# Side-chain replacements in a minibinder

The target is Large polyvalent protein associated domain-containing protein.

Target sequence: MITNADLTIFNKRRIEKATGRPVYFRTWIKGVSFYTDQKVRVTEDAGVISKDIYKVRIPEDADTEGKPYVDAEKYKSMTDEEAAGCWTIDNDDLFGKGLLPEFEKEADFLRRQYTGKVVSFSDNQRGGLPHFRIGGV

Starting binder sequence: QLSPSEEEFLYDKAEEVLLQLPEPATERQLRRAMRKYARRSRAARRFVYLMIREYLRYQRRKAAQ

Here is the predicted structure of the unmutated complex.
Amino acid sequence: MITNADLTIFNKRRIEKATGRPVYFRTWIKGVSFYTDQKVRVTEDAGVISKDIYKVRIPEDADTEGKPYVDAEKYKSMTDEEAAGCWTIDNDDLFGKGLLPEFEKEADFLRRQYTGKVVSFSDNQRGGLPHFRIGGV
Amino acid sequence: QLSPSEEEFLYDKAEEVLLQLPEPATERQLRRAMRKYARRSRAARRFVYLMIREYLRYQRRKAAQ
């Protein structure tokens, strides 16, 4: 598989009750295929609305900081200590092109170019293809 | 040769096909099930061939664990 970028994924752990803010665990993934599919939407009252769609393919042997992939259901059942050594893909996780730093505010992260929220994925855990796929906006 | 969108289409079809085949699927089963998509172009044929080879290598590696 041809790769053209690195990826950062932020896996949502929980919503902190005291602050109402989401808690994310970051993983850097080196060697992915990252591409943009731009949509243009025109409305009569609002003019042109453009929304980028991102598609990412992650080789099963990509460098994930030594963390194994686990499915989203298992990830949710893990303690923070366990989850810190793993990564997953699930809807509403955040991602971005490159090896990105931690953020304080989700909104500031999502204002960056080439960042998005996972809206679809395939993890091929049934013994399927040797990669993961993410669709996001 | 293929656009990223064309590659995604072929991967989507491969996932659909694999859900309906035994696990692991054989090379012949995969090649037959993917034939109508591979015939669309020379680039599609080459991509499907490489994808099947990668799948079989991956399955052998999993089986050796």

Every structure and binding outcome here comes from prediction, not measurement.

## P4E+E23V

Q: Binder P4, in helix 1, touches target Y35 and hydrogen-bonds to it through its backbone, while binder loop residue E23 bonds to target G127's backbone. What do glutamate and valine do in their places?

A: The variant is predicted to bind better and becomes the current lead. In a shifted pose, E4 touches Y35 and hydrogen-bonds to target T36's backbone, and V23 rests against target G127 and G128. Either replacement could be responsible.

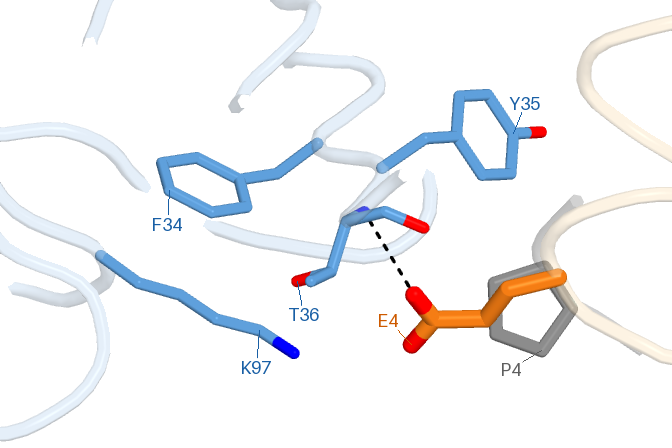
P4E near target Y35 and T36, with the old binder overlaid on the new pose (old side chain gray, new orange, target blue). Here and below, any dashes link polar atoms that lie close in one sampled model; some don't hold up in repeat predictions, and the text doesn't count them.

## L10Y+Q59W

Q: Binder L10, in helix 1, has no lasting target contact, and Q59, in helix 3, hydrogen-bonds to target G128's backbone. How do aromatics fare here?

A: Computed binding goes down. Y10 finds no steady partner, while W59 keeps the bond and also leans on G128. These contacts do not explain the loss.

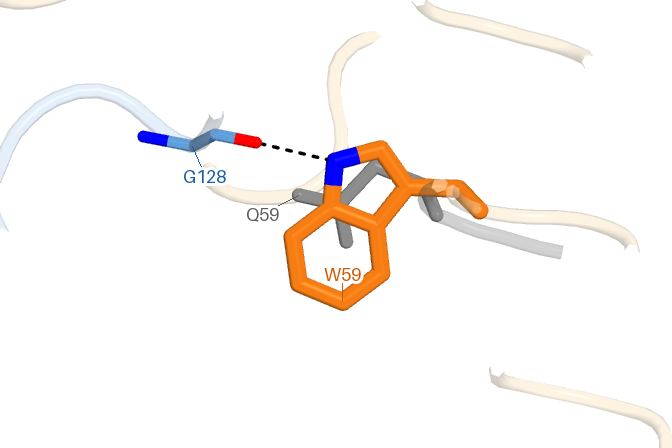
Q59W beside target G128.

## E7I

Q: Binder E7, in helix 1, touches and hydrogen-bonds to target Y35. What happens with isoleucine?

A: The variant comes out far behind in the prediction, and its pose is too uncertain to read. Isoleucine's side chain cannot hydrogen-bond, so the polar link to Y35 may help position the helix.

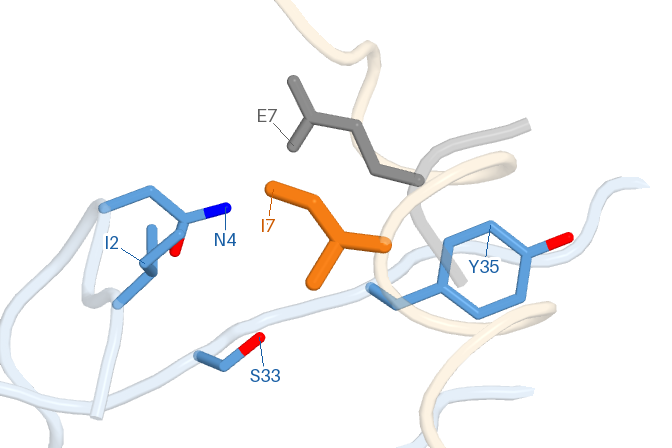
E7I near target S33 and Y35.

## D12E

Q: Binder D12, in helix 1, forms salt bridges with target R57 and R133. What does a longer acid do?

A: Computed binding is about unchanged, and the current lead keeps D12. E12 pairs only with R133, suggesting some latitude in how this charge is placed.

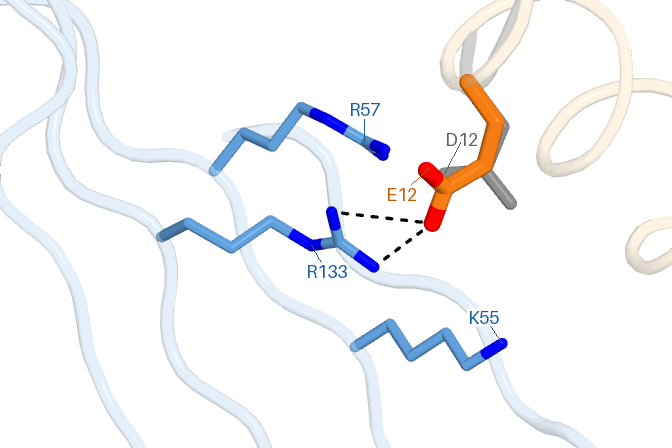
D12E with target K55, R57 and R133.

## E4Q+Y55A

Q: Binder E4 touches target Y35 and bonds to T36's backbone, while binder Y55, in helix 3, lies against target G128 and L129. What follows from glutamine and alanine?

A: The pair is computed to be strongly unfavorable, and no reliable pose emerges. Losing the charge, the ring or both could be the cause.

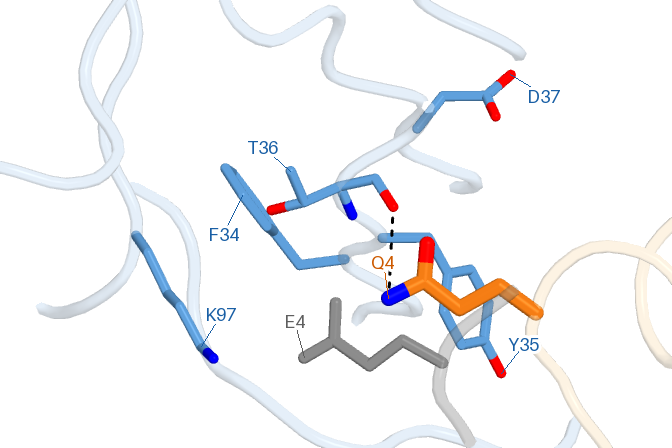
E4Q near target Y35, T36 and K97.

## E8W

Q: Binder E8, in helix 1, touches target Y35 and forms salt bridges with K55, R57 and R133. How does tryptophan compare?

A: It is predicted to bind worse. W8 spreads over those residues and target V56, but the salt bridges go, and binder E7 loses Y35. Bulk apparently cannot replace charge on this basic patch.

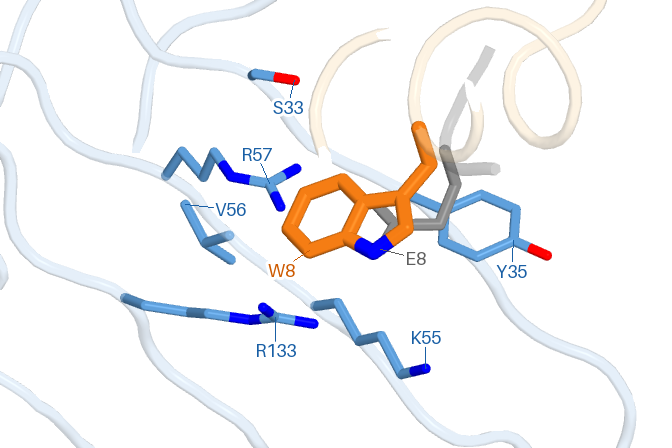
E8W among target Y35, K55, R57 and R133.

## E15D

Q: Binder E15, in helix 1, forms salt bridges with target R57 and R133 and hydrogen-bonds to H131. What does a shorter acid do?

A: Computed binding drops. D15 keeps the salt bridges but loses H131 and the close fit against R57, so glutamate's reach probably matters.

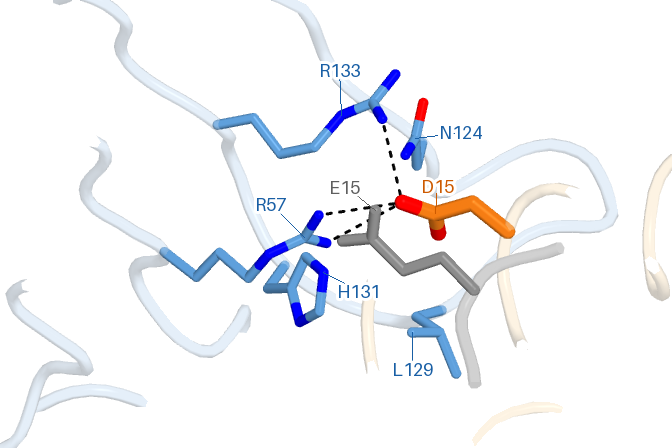
E15D with target R57, H131 and R133.

## Y58Q

Q: Binder Y58, in helix 3, rests on target L129 and P130. What happens with glutamine?

A: The prediction puts this variant behind. Q58 hydrogen-bonds to target M1's backbone instead, which likely fails to make up for a ring covering nonpolar loop residues.

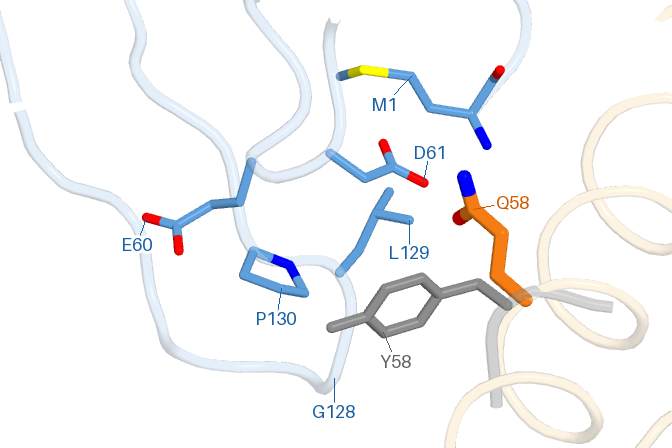
Y58Q near target M1, L129 and P130.

## F47L

Q: Binder F47, in helix 3, touches target I2. How does leucine fare?

A: It is computed to be unfavorable. L47 still meets I2, but the pose shifts, and binder E4 and E7 lose their hydrogen bonds to target T36 and Y35. The larger ring may help seat the whole binder.

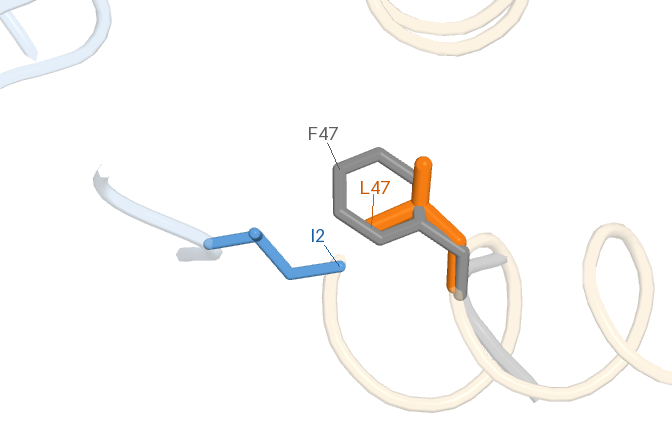
F47L beside target I2, with the old binder overlaid on the new pose.

## Y11F+E54F

Q: Binder Y11, in helix 1, touches target M1, Y35 and R57 and hydrogen-bonds to I2's backbone. Binder E54, in helix 3, touches M1 and I2. What if both become phenylalanine?

A: Computed binding falls sharply, leaving no dependable pose. Both replacements remove polar groups near the start of the target chain, which may be costly, but their effects cannot be separated here.

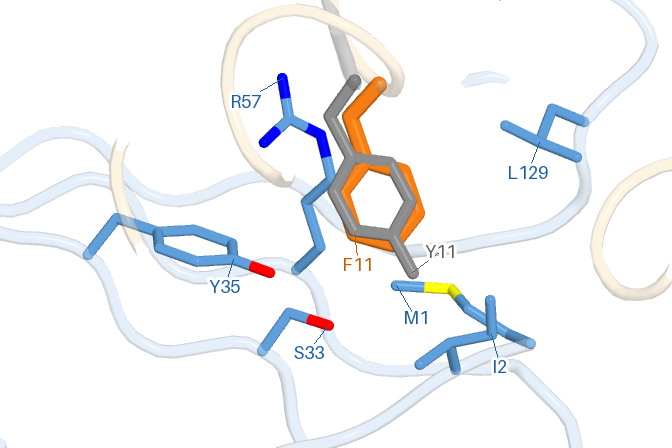
Y11F among target M1, I2, Y35 and R57.

## L50R

Q: Binder L50, in helix 3, sits against target I2. What does arginine do there?

A: It comes out ahead in the prediction, and L50R joins the current lead. R50 also touches I2, so the contacts do not explain the gain. Perhaps its nonpolar stem serves I2 while its charged tip suits the solvent.

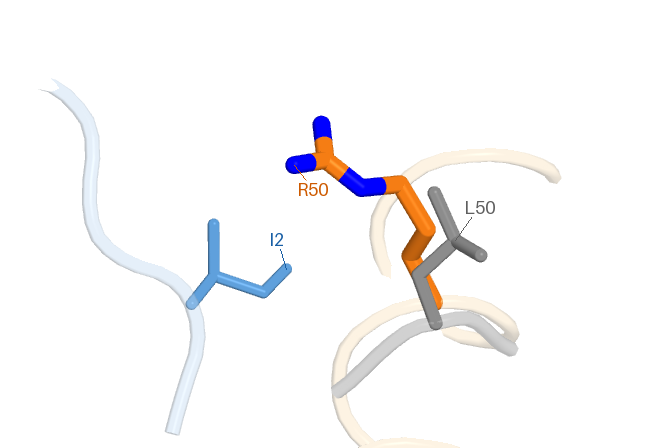
L50R beside target I2.

## Y55T

Q: Binder Y55 lies against target G128 and L129. How does threonine compare?

A: The variant is predicted to bind much worse. T55 only grazes L129, and binder L18 and Q59 lose their contacts with target G127 and G128. Glycines leave the backbone exposed, and a broad ring probably covers it better than a short side chain can.

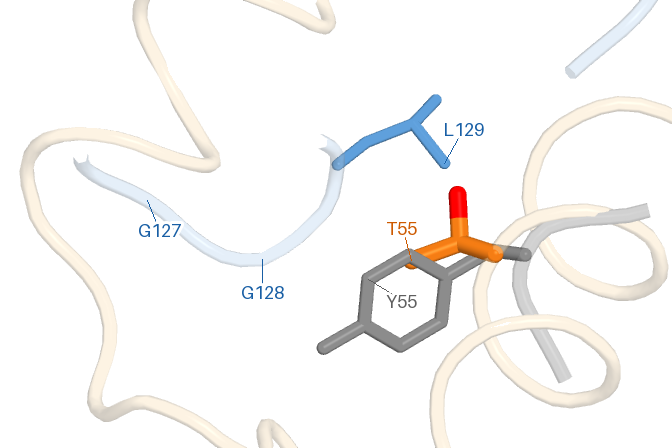
Y55T with target G127, G128 and L129.

## E54I

Q: Binder E54 touches the nonpolar target residues M1 and I2. What happens with isoleucine?

A: Computed binding goes down steeply. I54 keeps both neighbors, yet binder L18 and Q59 again lose target G127 and G128. A branched, nonpolar residue here may disturb how the binder meets that loop.

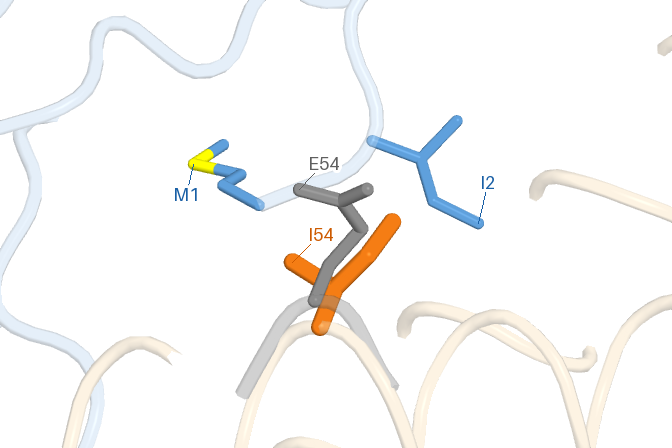
E54I beside target M1 and I2.

## E4I

Q: Binder E4 rests on target Y35 and hydrogen-bonds to T36's backbone. What does isoleucine do here?

A: It lands far behind in the prediction. I4 retains Y35 but loses the T36 bond, while binder E8 and D12 gain salt bridges to target K55. The polar anchor seems to outweigh those additions.

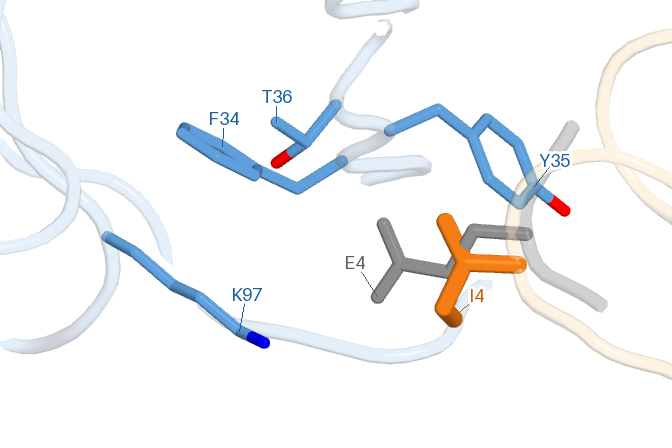
E4I near target Y35 and T36.

## K62G

Q: Binder K62, late in helix 3, makes no persistent target contact. How does glycine fare?

A: The replacement is computed to be unfavorable. G62 has no steady partner either, so contacts offer no explanation. Glycine's flexibility may weaken the helix.

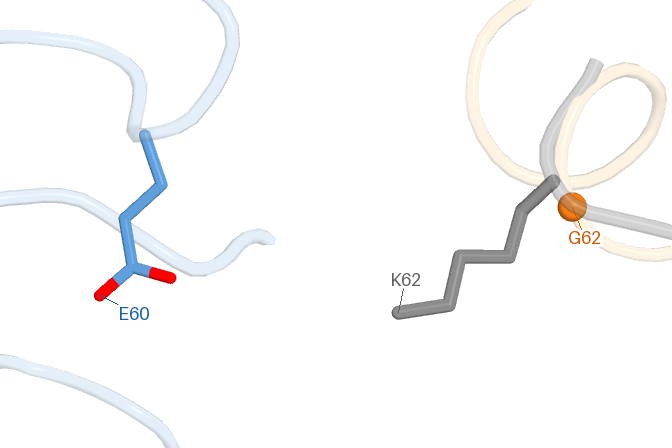
K62G near target E60.

## Y11M

Q: Binder Y11 now touches target M1, I2, S33, Y35 and R57 and hydrogen-bonds to I2's backbone. What happens with methionine?

A: Computed binding goes up, and Y11M enters the current lead. M11 touches only Y35 and R57, while binder E8 gains a salt bridge to target K55 and binder L18 reaches target L129. A slimmer, flexible side chain may let its neighbors settle more closely.

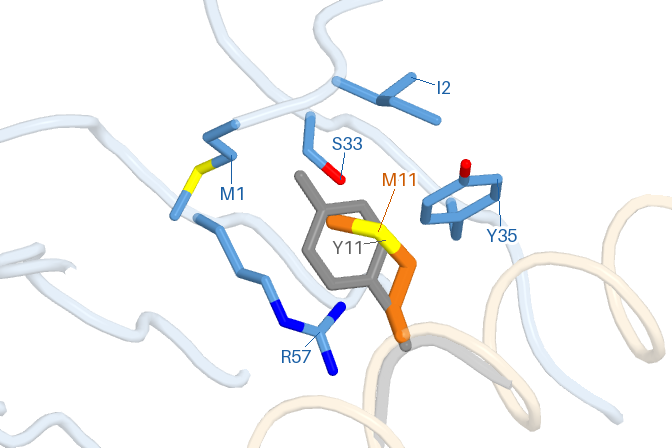
Y11M among target I2, Y35 and R57.

## R50Y

Q: Binder R50 sits against target I2. How does tyrosine compare?

A: It is predicted to bind worse, so R50 stays. Y50 touches I2 just as leucine and arginine do, which hints that charge or flexibility, more than that contact, sets arginine apart.

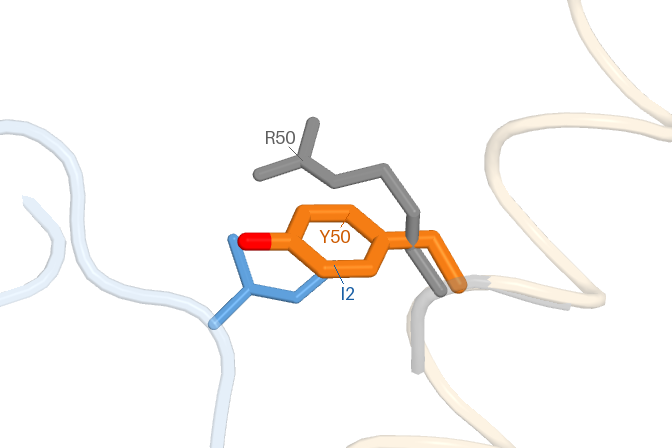
R50Y beside target I2.

## The resulting design and the target's preferences

The best design overall carries P4E+Y11M+E23V+L50R. It has a confidently modelled interface and is predicted to bind far better than the start.

Final sequence: QLSESEEEFLMDKAEEVLLQLPVPATERQLRRAMRKYARRSRAARRFVYRMIREYLRYQRRKAAQ

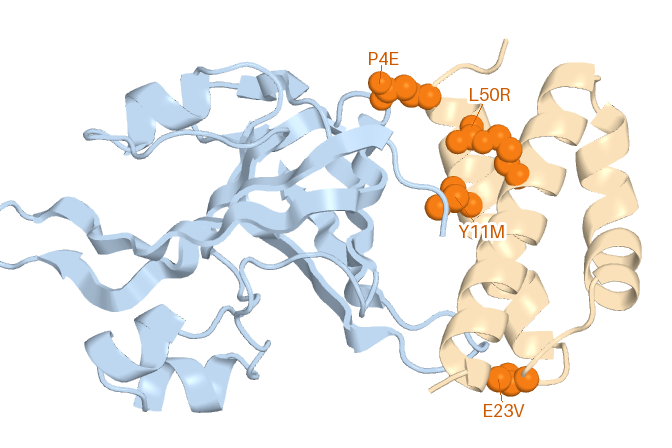
The whole final complex, with the target pale blue, the binder pale orange and side chains that differ from the start as orange spheres.

On binder helix 1, the predictions favor acids. E4 and E7 hydrogen-bond to target T36 and Y35, while binder E8, D12 and E15 face the target's basic patch of K55, R57 and R133. Position 12 accepts either acid, but 15 does better with glutamate's length. At 11, methionine is preferred to tyrosine against target Y35 and R57.

On helix 3, the predictions favor rings at 55 and 58 over the target's G128–P130 loop, with binder L18 and V23 also meeting that loop. Around target I2, they favor phenylalanine at 47, arginine at 50 and glutamate at 54.

They argue against nonpolar replacements for binder E4, E7, E8 or E54, smaller side chains at 47, 55 or 58, and glycine at helical position 62.